The most distinctive residue at this site is a methionine on one of the target's helices: a long, flexible, greasy side chain that several parts of the binder crowd around. The target is TsaB, from the Terrabacteria group, a protein that helps install the threonylcarbamoyl modification on certain tRNAs. The binder is a nanobody. Structures and outcomes alike are computed by a structural model, so they are likely but have not been verified by experiment.

Target sequence: MKRLLFDVSTNVMFVGYSKGDILIDFSIRIATRDHAKYLVDRIDQVLRRNKIKIDDIQEIIIGYGPGSYTGLRIAVTVGKMLAYTKQITLRTVSSLYFMTSGYEGKVVALIDARRGHVFSAVYKNGKVILPDGYRRLSDLSELPEYKLARTVFIDDRHFEINPKRIIEHSTIVDNIDDLTPNYLRRTEAETLHDQKSNT
Starting binder sequence: DVQLVESGGGLVQPGGSLRLSCAASGDTSSILAMGWYRQAPGKQRELVATILSPTLINYADSVKGRFTISRDNAKNTVYLQMNSLRPEDTAVYYCNAFSMGGDGEEVTYWGQGTLVTVSS

The predicted pose of the binder on its target:
């Protein structure tokens, strides 16, 4: 089965092409602007250099959050647009899981959520020990699940991808039109927008 | 803002061909995708085709193999080549553009529409 996998939840944009459980090819971009345009370009490049068409892709798996508000909207929107025909199954997975899926042992996966907070989860060999949550960074050392865990603050130098684990952990999207990002917490942009609308 | 101007509609006999054009102007740098929708009398507007890149193209099942979408980036123009036209293709055809800015804000722009009539 030919799959496209991507995540844009952090400053790292990961785009992968897999056959079965094997990652055949991937592209990585580090940037903070114009992610939508570059995501499309990276998907196109990966497919083209492997001499495959979007019509050959059977499933798309996206890291749908938590993470960057802008990045999550881009990933979900592009995923929905590519899967708009019923021939491509869309799947979602936690971005914390996606970007740390390749680590062995007990791992604390972290994405910066600003203002002393993180999005965090704890995994052991791909299994969930502590589910995704919005947590104060200073409180993490007190969590029993954190003990004896390797800390991975996800960025352009700290991620590992295991396509088999991502596929197995992913969830089918039954109604593509209803899919929204997993924000866990409203972003600063969402909060400011809502405040302006109420005044 | 983005302005979209469709052209190329008209009256054609069954089995005939038409080529629709949609020129985009204005603030086009944030356009992520362009496409064609159609609305027949008494029906909901439906997707015909979308193009994100020359290789990332989606078609409605009803038009696959008969219609071809393409884009000329130098002219900011999208085309719909419609071959083997059928009476059920009769509709107002709308160009759209989906824009996503650097802040993640989504905006959809629509053209005025161009009528395609397939009739004996």
């Amino acid at each position: 089965m030919k799959r496209l996998l991507f995540d844009v939840s952090t400053n790292v944009m990961f785009v992968g092409y897999s056959k079965g459980d094997i990652l055949i090819d991937f592209s990585i971009r580090i940037a903070t602007r114009d992610h939508a345009k570059y995501l499309v370009d990276r998907i196109d490049q990966v497919l083209r250099r492997n001499k495959i068409k979007i019509d050959d892709i059977q499933e798309i798996i996206i890291g749908y959050g938590p993470g960057s508000y802008t990045g999550l909207r881009i990933a979900v929107t592009v995923g929905k647009m590519l899967a708009y025909t019923k021939q491509i199954t869309l799947r979602t997975v936690s971005s914390l899981y996606f970007m740390t899926s390749g680590y062995e042992g007990k791992v604390v996966a972290l994405i910066d959520a600003r203002r002393g907070h993180v999005f965090s989860a704890v995994y052991k060999n791909g299994k969930v020990i502590l589910p995704d949550g919005y947590r104060r960074l200073s409180d993490l050392s007190e969590l029993p699940e954190y003990k004896l865990a390797r800390t991975v603050f996800i960025d352009d130098r700290h991620f590992e991808i295991n396509p088999k684990r991502i596929i197995e952990h992913s969830t089918i999207v039954d109604n593509i039109d209803d899919l929204t990002p997993n924000y866990l917490r409203r972003t600063e942009a969402e909060t400011l927008h809502d405040q302006k609308s109420n005044t | 803002d983005v302005q979209l101007v469709e052209s190329g509609g008209g009256l054609v006999q069954p089995g005939g061909s038409l080529r629709l054009s949609c020129a985009a102007s204005g603030d086009t740098s944030s356009i992520l995708a362009m496409g064609w929708y159609r609305q027949a009398p008494g029906k909901q507007r439906e997707l015909v085709a979308t193009i994100l890149s020359p290789t990332l193209i989606n078609y409605a099942d009803s038009v696959k193999g008969r219609f071809t979408i393409s884009r000329d980036n130098a002219k900011n123009t999208v085309y719909l080549q419609m071959n083997s036209l059928r009476p059920e293709d009769t509709a107002v055809y709308y160009c759209n553009a989906f824009s996503m800015g650097g802040d993640g804000e989504e905006v959809t722009y629509w053209g005025q529409g161009t009528l395609v009539t397939v009739s004996s």

Residues are numbered sequentially along each chain, not by an antibody scheme. The methionine is M81 of the target. Around it lie greasy residues (A36, V40, I43, I54, L82), with charged ones toward the edges (R33, D44, R48, R73). In the starting design, binder residues A33, L52 and F98 all packed against M81. CDR2 also reached I43, I54 and L82 through L56, and D44 through S53 and T55. CDR3 met R73, notably through a salt bridge from E106.

The first variant joined four edits: L32I in CDR1, T55A in CDR2, and G102D and G104N in CDR3. When L32I/T55A/G102D/G104N was introduced into the starting design, predicted binding improved, and the variant became the best design so far. D102 formed a salt bridge with target R33, and its side chain hydrogen-bonded to the backbone of D34 and H35, where G102 had made almost no contact. A55 kept a hydrogen bond to D44 through its backbone, while I32 kept A36 but lost V40. The new charge pairing may have helped, but the gain belongs to the four edits together.

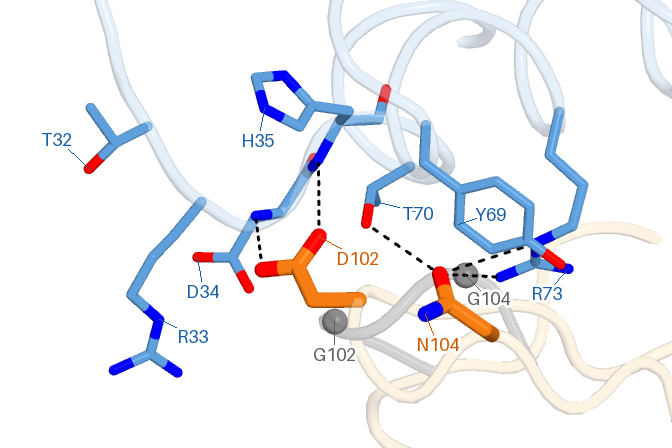
G102D and G104N in CDR3, with the old side chains gray, the new ones orange and target residues, including R33, D34, H35 and R73, blue. Here and below, any dashes link polar atoms that lie close in one sampled model; the discussion ignores those that don't recur across predictions.

The next variant changed one CDR2 residue, S53Y. Predicted affinity after S53Y stood far below that of the best design so far, which was kept. S53 had been a small residue hydrogen-bonded to D44 and packed against it. With tyrosine, the model gave no arrangement reliable enough to read new contacts from. A plausible inference is that the much larger ring did not fit where serine had.

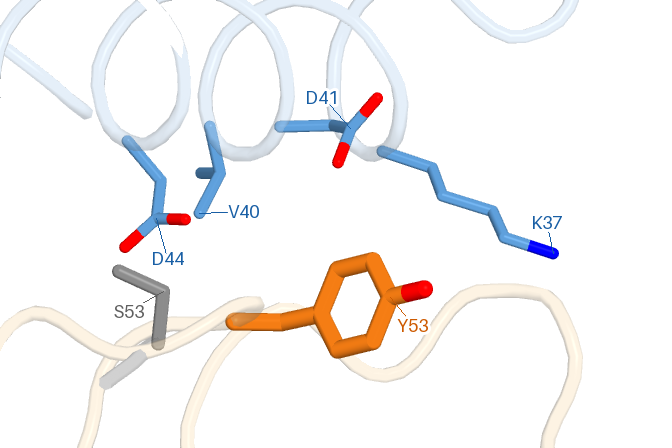
S53Y laid onto the earlier design's pose, near target residues K37, V40, D41 and D44.

F98R came next, in CDR3. As for F98R, the binder ended up binding far worse by prediction, and the edit was dropped. F98 had packed its aromatic ring against T77 and M81. No trustworthy pose came back for the arginine, but a positive charge probably sits poorly against the greasy side chain of M81.

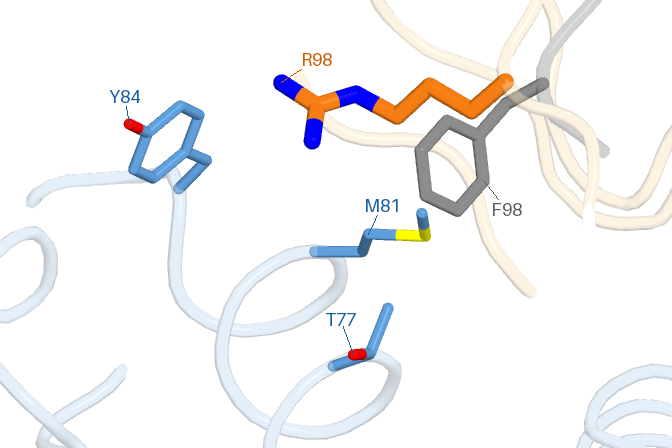
F98R beside target residues T77, M81 and Y84.

Another four-part variant followed: L52T and N58L in CDR2, F98Y and G101V in CDR3. When L52T/N58L/F98Y/G101V was introduced into the best design so far, predicted binding weakened greatly, so none of it was carried forward. Before, L52 packed on V40, N58 hydrogen-bonded to T85 and K86, F98 packed on T77 and M81, and G101's backbone hydrogen-bonded to R73. The modelled interface was too uncertain to show what replaced these contacts, and the loss can't be assigned to any one edit.

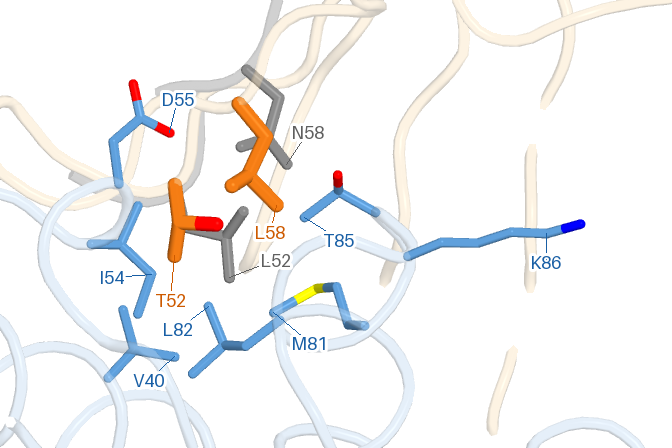
L52T and N58L in CDR2, near target residues V40, M81, L82, T85 and K86.

Then came P54G and Y59R in CDR2 with G101S and D102H in CDR3. Predicted affinity after P54G/Y59R/G101S/D102H stood far below that of the best design so far, which remained in place. P54 and Y59 had contributed little or no contact, whereas D102 held the salt bridge with R33 and G101 the backbone hydrogen bond to R73. The new pose was unreliable; losing aspartate's negative charge opposite R33 may have contributed, though the edits were not separated.

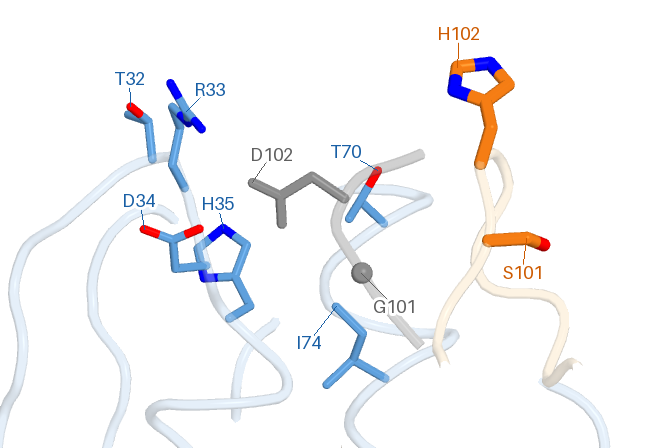
G101S and D102H laid onto the earlier design's pose, near target residues R33, D34, H35 and T70.

The same two loops were edited again with T50L, N58Q, G101N and D102S. As for T50L/N58Q/G101N/D102S, the binder ended up binding worse by prediction, and the best design so far stood. Here the contacts could be read. Q58's side chain hydrogen-bonded to T85 and to the backbone of L82, and I32 and A33 newly packed on M81. But N101 and S102 made no steady contact, so the links to R73 and R33 were gone. Those losses may have outweighed the gains.

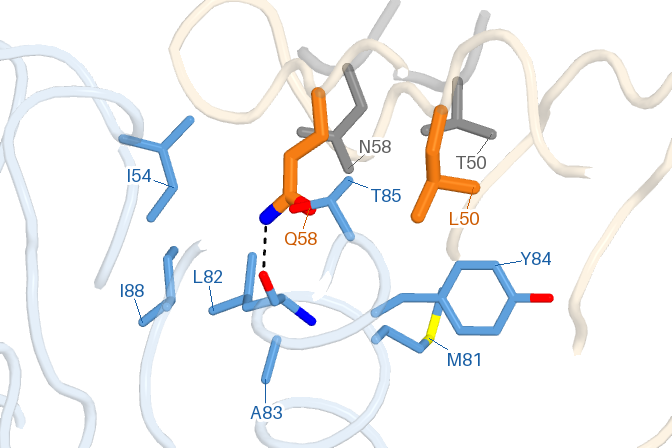
T50L and N58Q in CDR2, near target residues M81, L82, Y84 and T85.

L56R tested a single CDR2 position. When L56R was introduced into the best design so far, predicted binding weakened greatly, and leucine was retained. L56 had packed against I43, I54 and L82, all greasy target residues. The arginine's own contacts could not be modelled with confidence, but burying a charge among such neighbors is likely to be costly.

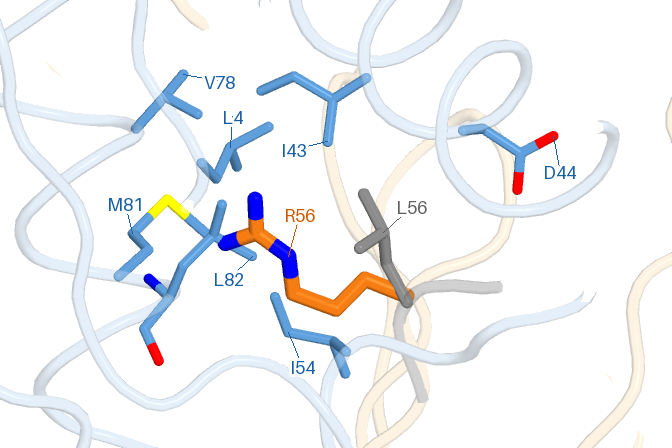
L56R laid onto the earlier design's pose, among target residues I43, I54, M81 and L82.

F98K returned to the CDR3 phenylalanine. Predicted affinity after F98K stood far below that of the best design so far, and the edit was not kept. As with arginine, no dependable pose emerged to replace the packing on T77 and M81. Lysine shares arginine's positive charge, which again seems a poor match for the methionine.

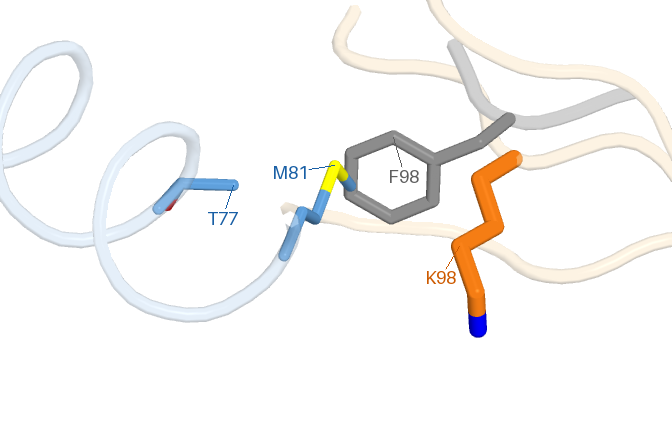
F98K beside target residues T77 and M81.

L52I was a subtler edit in CDR2, swapping one greasy side chain for another of equal size but different shape. As for L52I, the binder ended up binding far worse by prediction, so L52 stayed. Its local contacts looked no poorer: I52 still packed on V40 and added M81. Elsewhere, D102 lost its hydrogen bonds to the backbone of D34 and H35. That loss hardly seems enough to explain so large a drop.

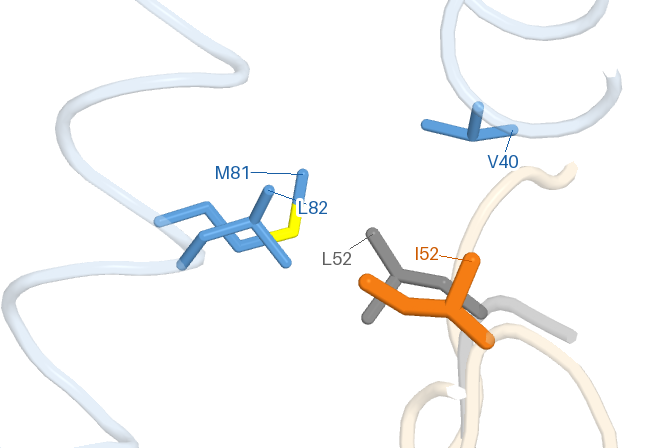
L52I near target residues V40, M81 and L82.

The next variant combined T50I, P54A and N58D in CDR2 with E105D in CDR3. When T50I/P54A/N58D/E105D was introduced into the best design so far, predicted binding weakened greatly, and all four edits were set aside. D58's side chain hydrogen-bonded to the backbone of T85 and packed on that residue, but N58's contacts with K86 disappeared. The other three positions had little contact before or after. The listed contacts do not account for the size of the loss.

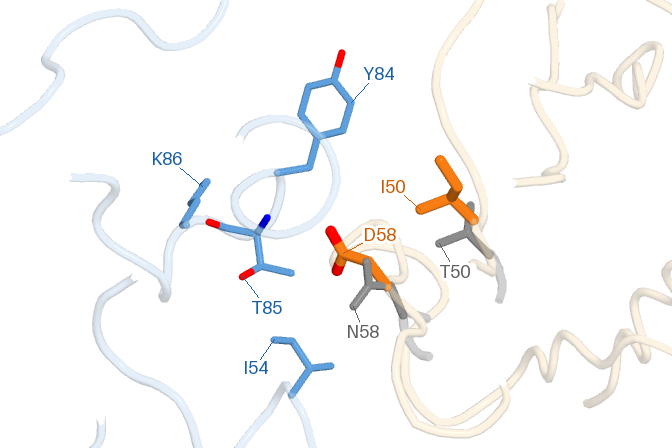
T50I and N58D in CDR2, near target residues I54, Y84, T85 and K86.

L56I went back to the greasy CDR2 position. Predicted affinity after L56I stood above that of the best design so far, and isoleucine was carried forward. I56 packed on the same three residues as L56: I43, I54 and L82. Nearby, I32 gained K37 and A55 gained L47. Since polarity and size barely changed, the branched shape of isoleucine may simply fit this pocket better.

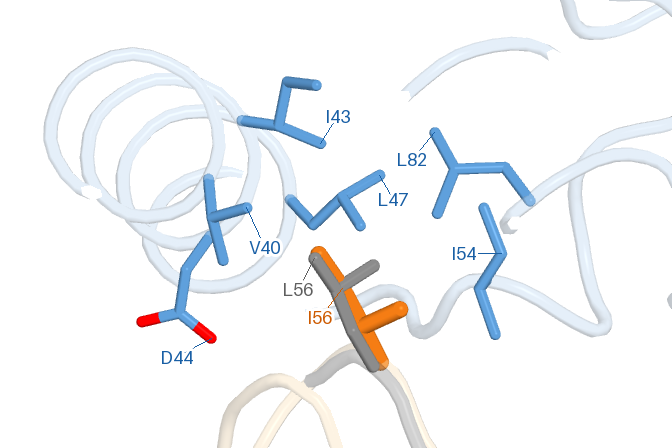
L56I among target residues I43, I54 and L82, with V40, D44 and L47 nearby.

N58I followed, two residues along. As for N58I, the binder ended up binding better by prediction, and this became the best design so far. By this stage N58 was packing only on T85, and I58 packed there too. I56 picked up D44 but lost L82. One likely reason for the gain is that a greasy side chain gives up less water than a polar amide when it is buried.

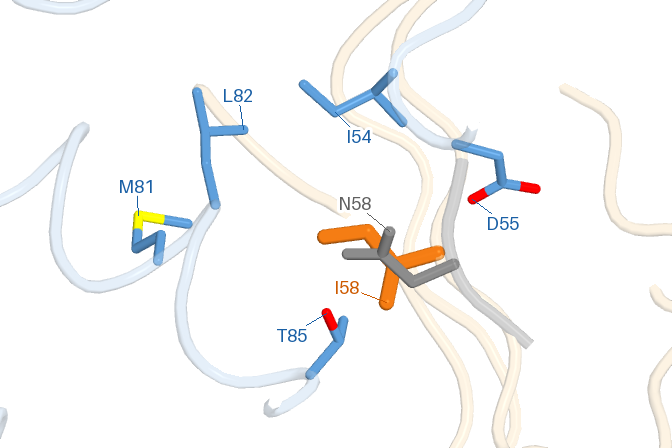
N58I near target residues I54, M81, L82 and T85.

Four edits then came together: A55T and I56L in CDR2, M100I and D102G in CDR3. When A55T/I56L/M100I/D102G was introduced into the best design so far, predicted binding weakened greatly, leaving that design unchanged. T55 hydrogen-bonded to D44 but lost L47 and the backbone pairing with I54. I100 kept only I74 of the four residues M100 had packed on, and G102 lost the salt bridge with R33. The broad loss of contact fits the result, without singling out an edit.

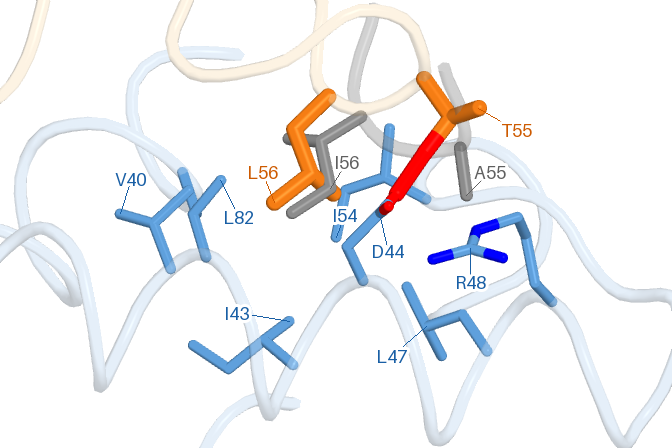
A55T and I56L in CDR2, near target residues I43, D44, L47, R48 and I54.

S30F placed an aromatic ring in CDR1, where S30 had made no steady contact. Predicted affinity after S30F stood about level with that of the best design so far, which was not replaced. F30 packed on H35. In exchange, M100 lost R73 and I74, and E106 lost its salt bridge with R73. The new aromatic contact may have been offset by those losses.

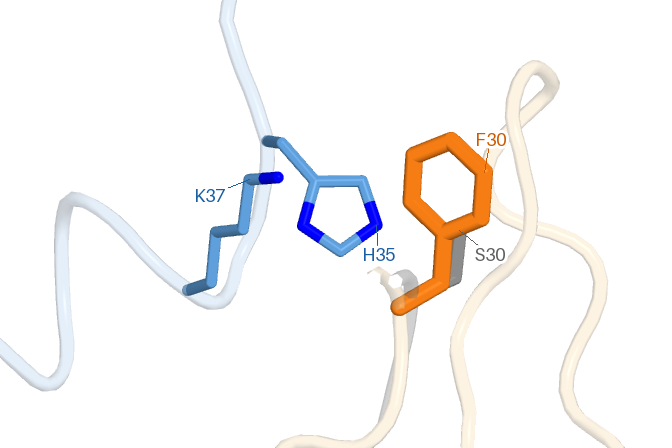
S30F near target residues H35 and K37.

E106R reversed a charge in CDR3. As for E106R, the binder ended up binding far worse by prediction, and glutamate was kept. E106 had formed a salt bridge with R73 and a hydrogen bond to T77. R106 still packed on T77, but its positive charge now lay close to that of R73, and their repulsion is a likely cause.

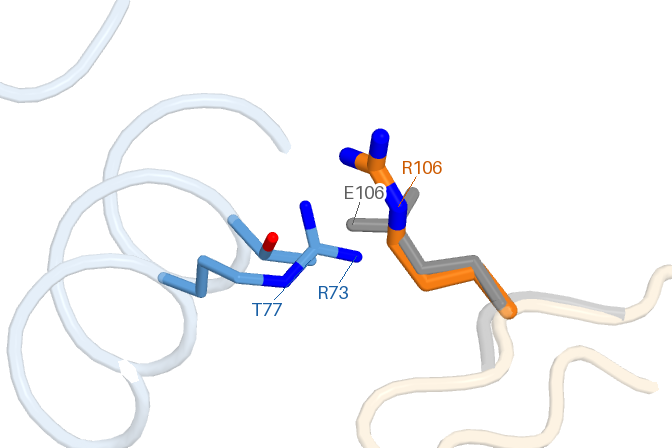
E106R near target residues R73 and T77.

A55T appeared again, now with I58L in CDR2 and D102G and N104G in CDR3. When A55T/I58L/D102G/N104G was introduced into the best design so far, predicted binding weakened, and the variant was not adopted. T55 kept A55's contacts and added a hydrogen bond to D44, and L58 still packed on T85. In CDR3, however, G102 lost the salt bridge with R33, and G104 lost its packing on T70 and R73. The smaller glycines probably cost more than T55 added.

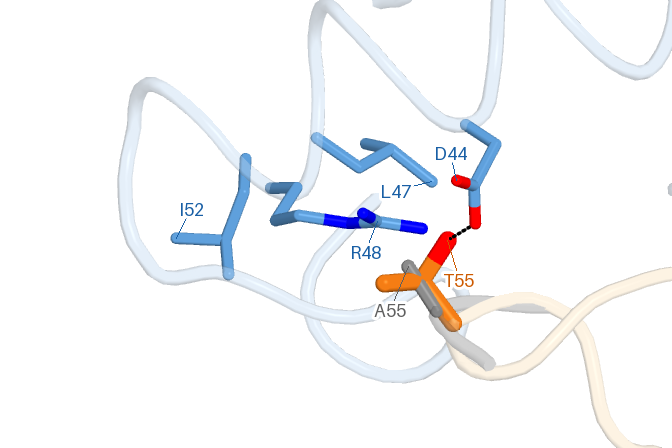
A55T near target residues D44, L47, R48 and I52.

The last variant brought back S30F, together with F98V, D103N and T108N in CDR3. Predicted affinity after S30F/F98V/D103N/T108N stood above that of the best design so far, and all four edits were carried forward. F30 again packed on H35. V98 kept M81 but gave up T77, N103's backbone hydrogen-bonded to R73, and N108 touched nothing. I58 also gained L82. Since S30F alone had been neutral, the gain probably needed the other edits, but which of them mattered is unresolved.

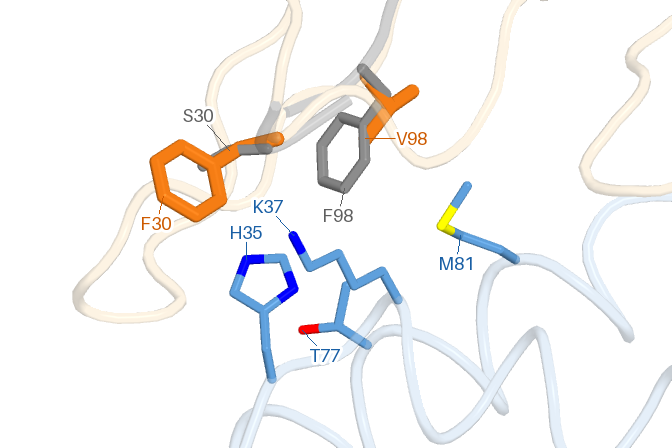
S30F and F98V near target residues H35, K37, T77 and M81.

That variant is the overall best, predicted to bind far better than the starting design.

Final binder sequence: DVQLVESGGGLVQPGGSLRLSCAASGDTSFIIAMGWYRQAPGKQRELVATILSPAIIIYADSVKGRFTISRDNAKNTVYLQMNSLRPEDTAVYYCNAVSMGDNNEEVNYWGQGTLVTVSS

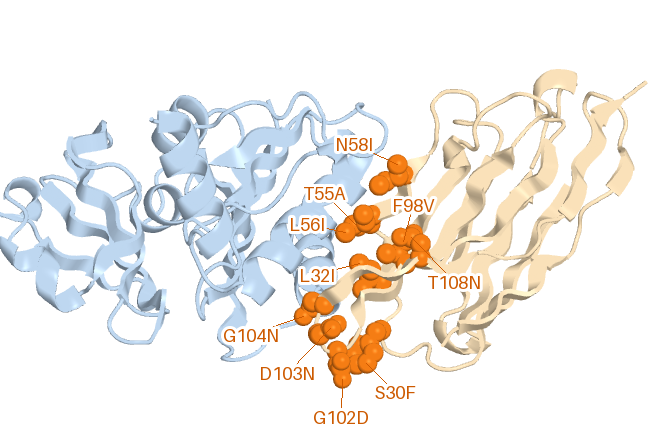
The whole final complex, with the target pale blue, the binder pale orange and the side chains that differ from the start shown as orange spheres.

What does this target want from a binder? The predictions favor a greasy center. Position 56 should be isoleucine: it beat leucine in a direct swap, while arginine there was costly. Isoleucine also beat asparagine at 58, and the variants with leucine, glutamine or aspartate there all lost, though always alongside other edits. Leucine belongs at 52, where even isoleucine was costly for reasons the contacts leave unclear. Position 98, facing M81, accepts phenylalanine or valine but not a positive charge.

Around that center, small residues suit the contacts with D44. S53 should stay small, since tyrosine there was costly, and A55 did well, while threonine at 55 appeared only in losing combinations. Near R33 and R73, the predictions favor negative charge over positive. E106R was clearly unfavorable, and replacing D102 coincided with losses each time, though never as a lone edit. Neither D102 nor E106 has a listed contact in the final model, so their roles there are less certain. G101 and N104 are best left alone: in the final model, G101's backbone hydrogen-bonds to H35, and N104's side chain to the backbone of D34 and A36. F30 adds contact with H35 but earned nothing by itself.

Above all, avoid placing positive charge against M81, the greasy pocket around I43 and I54, or R73, and avoid bulk beside D44.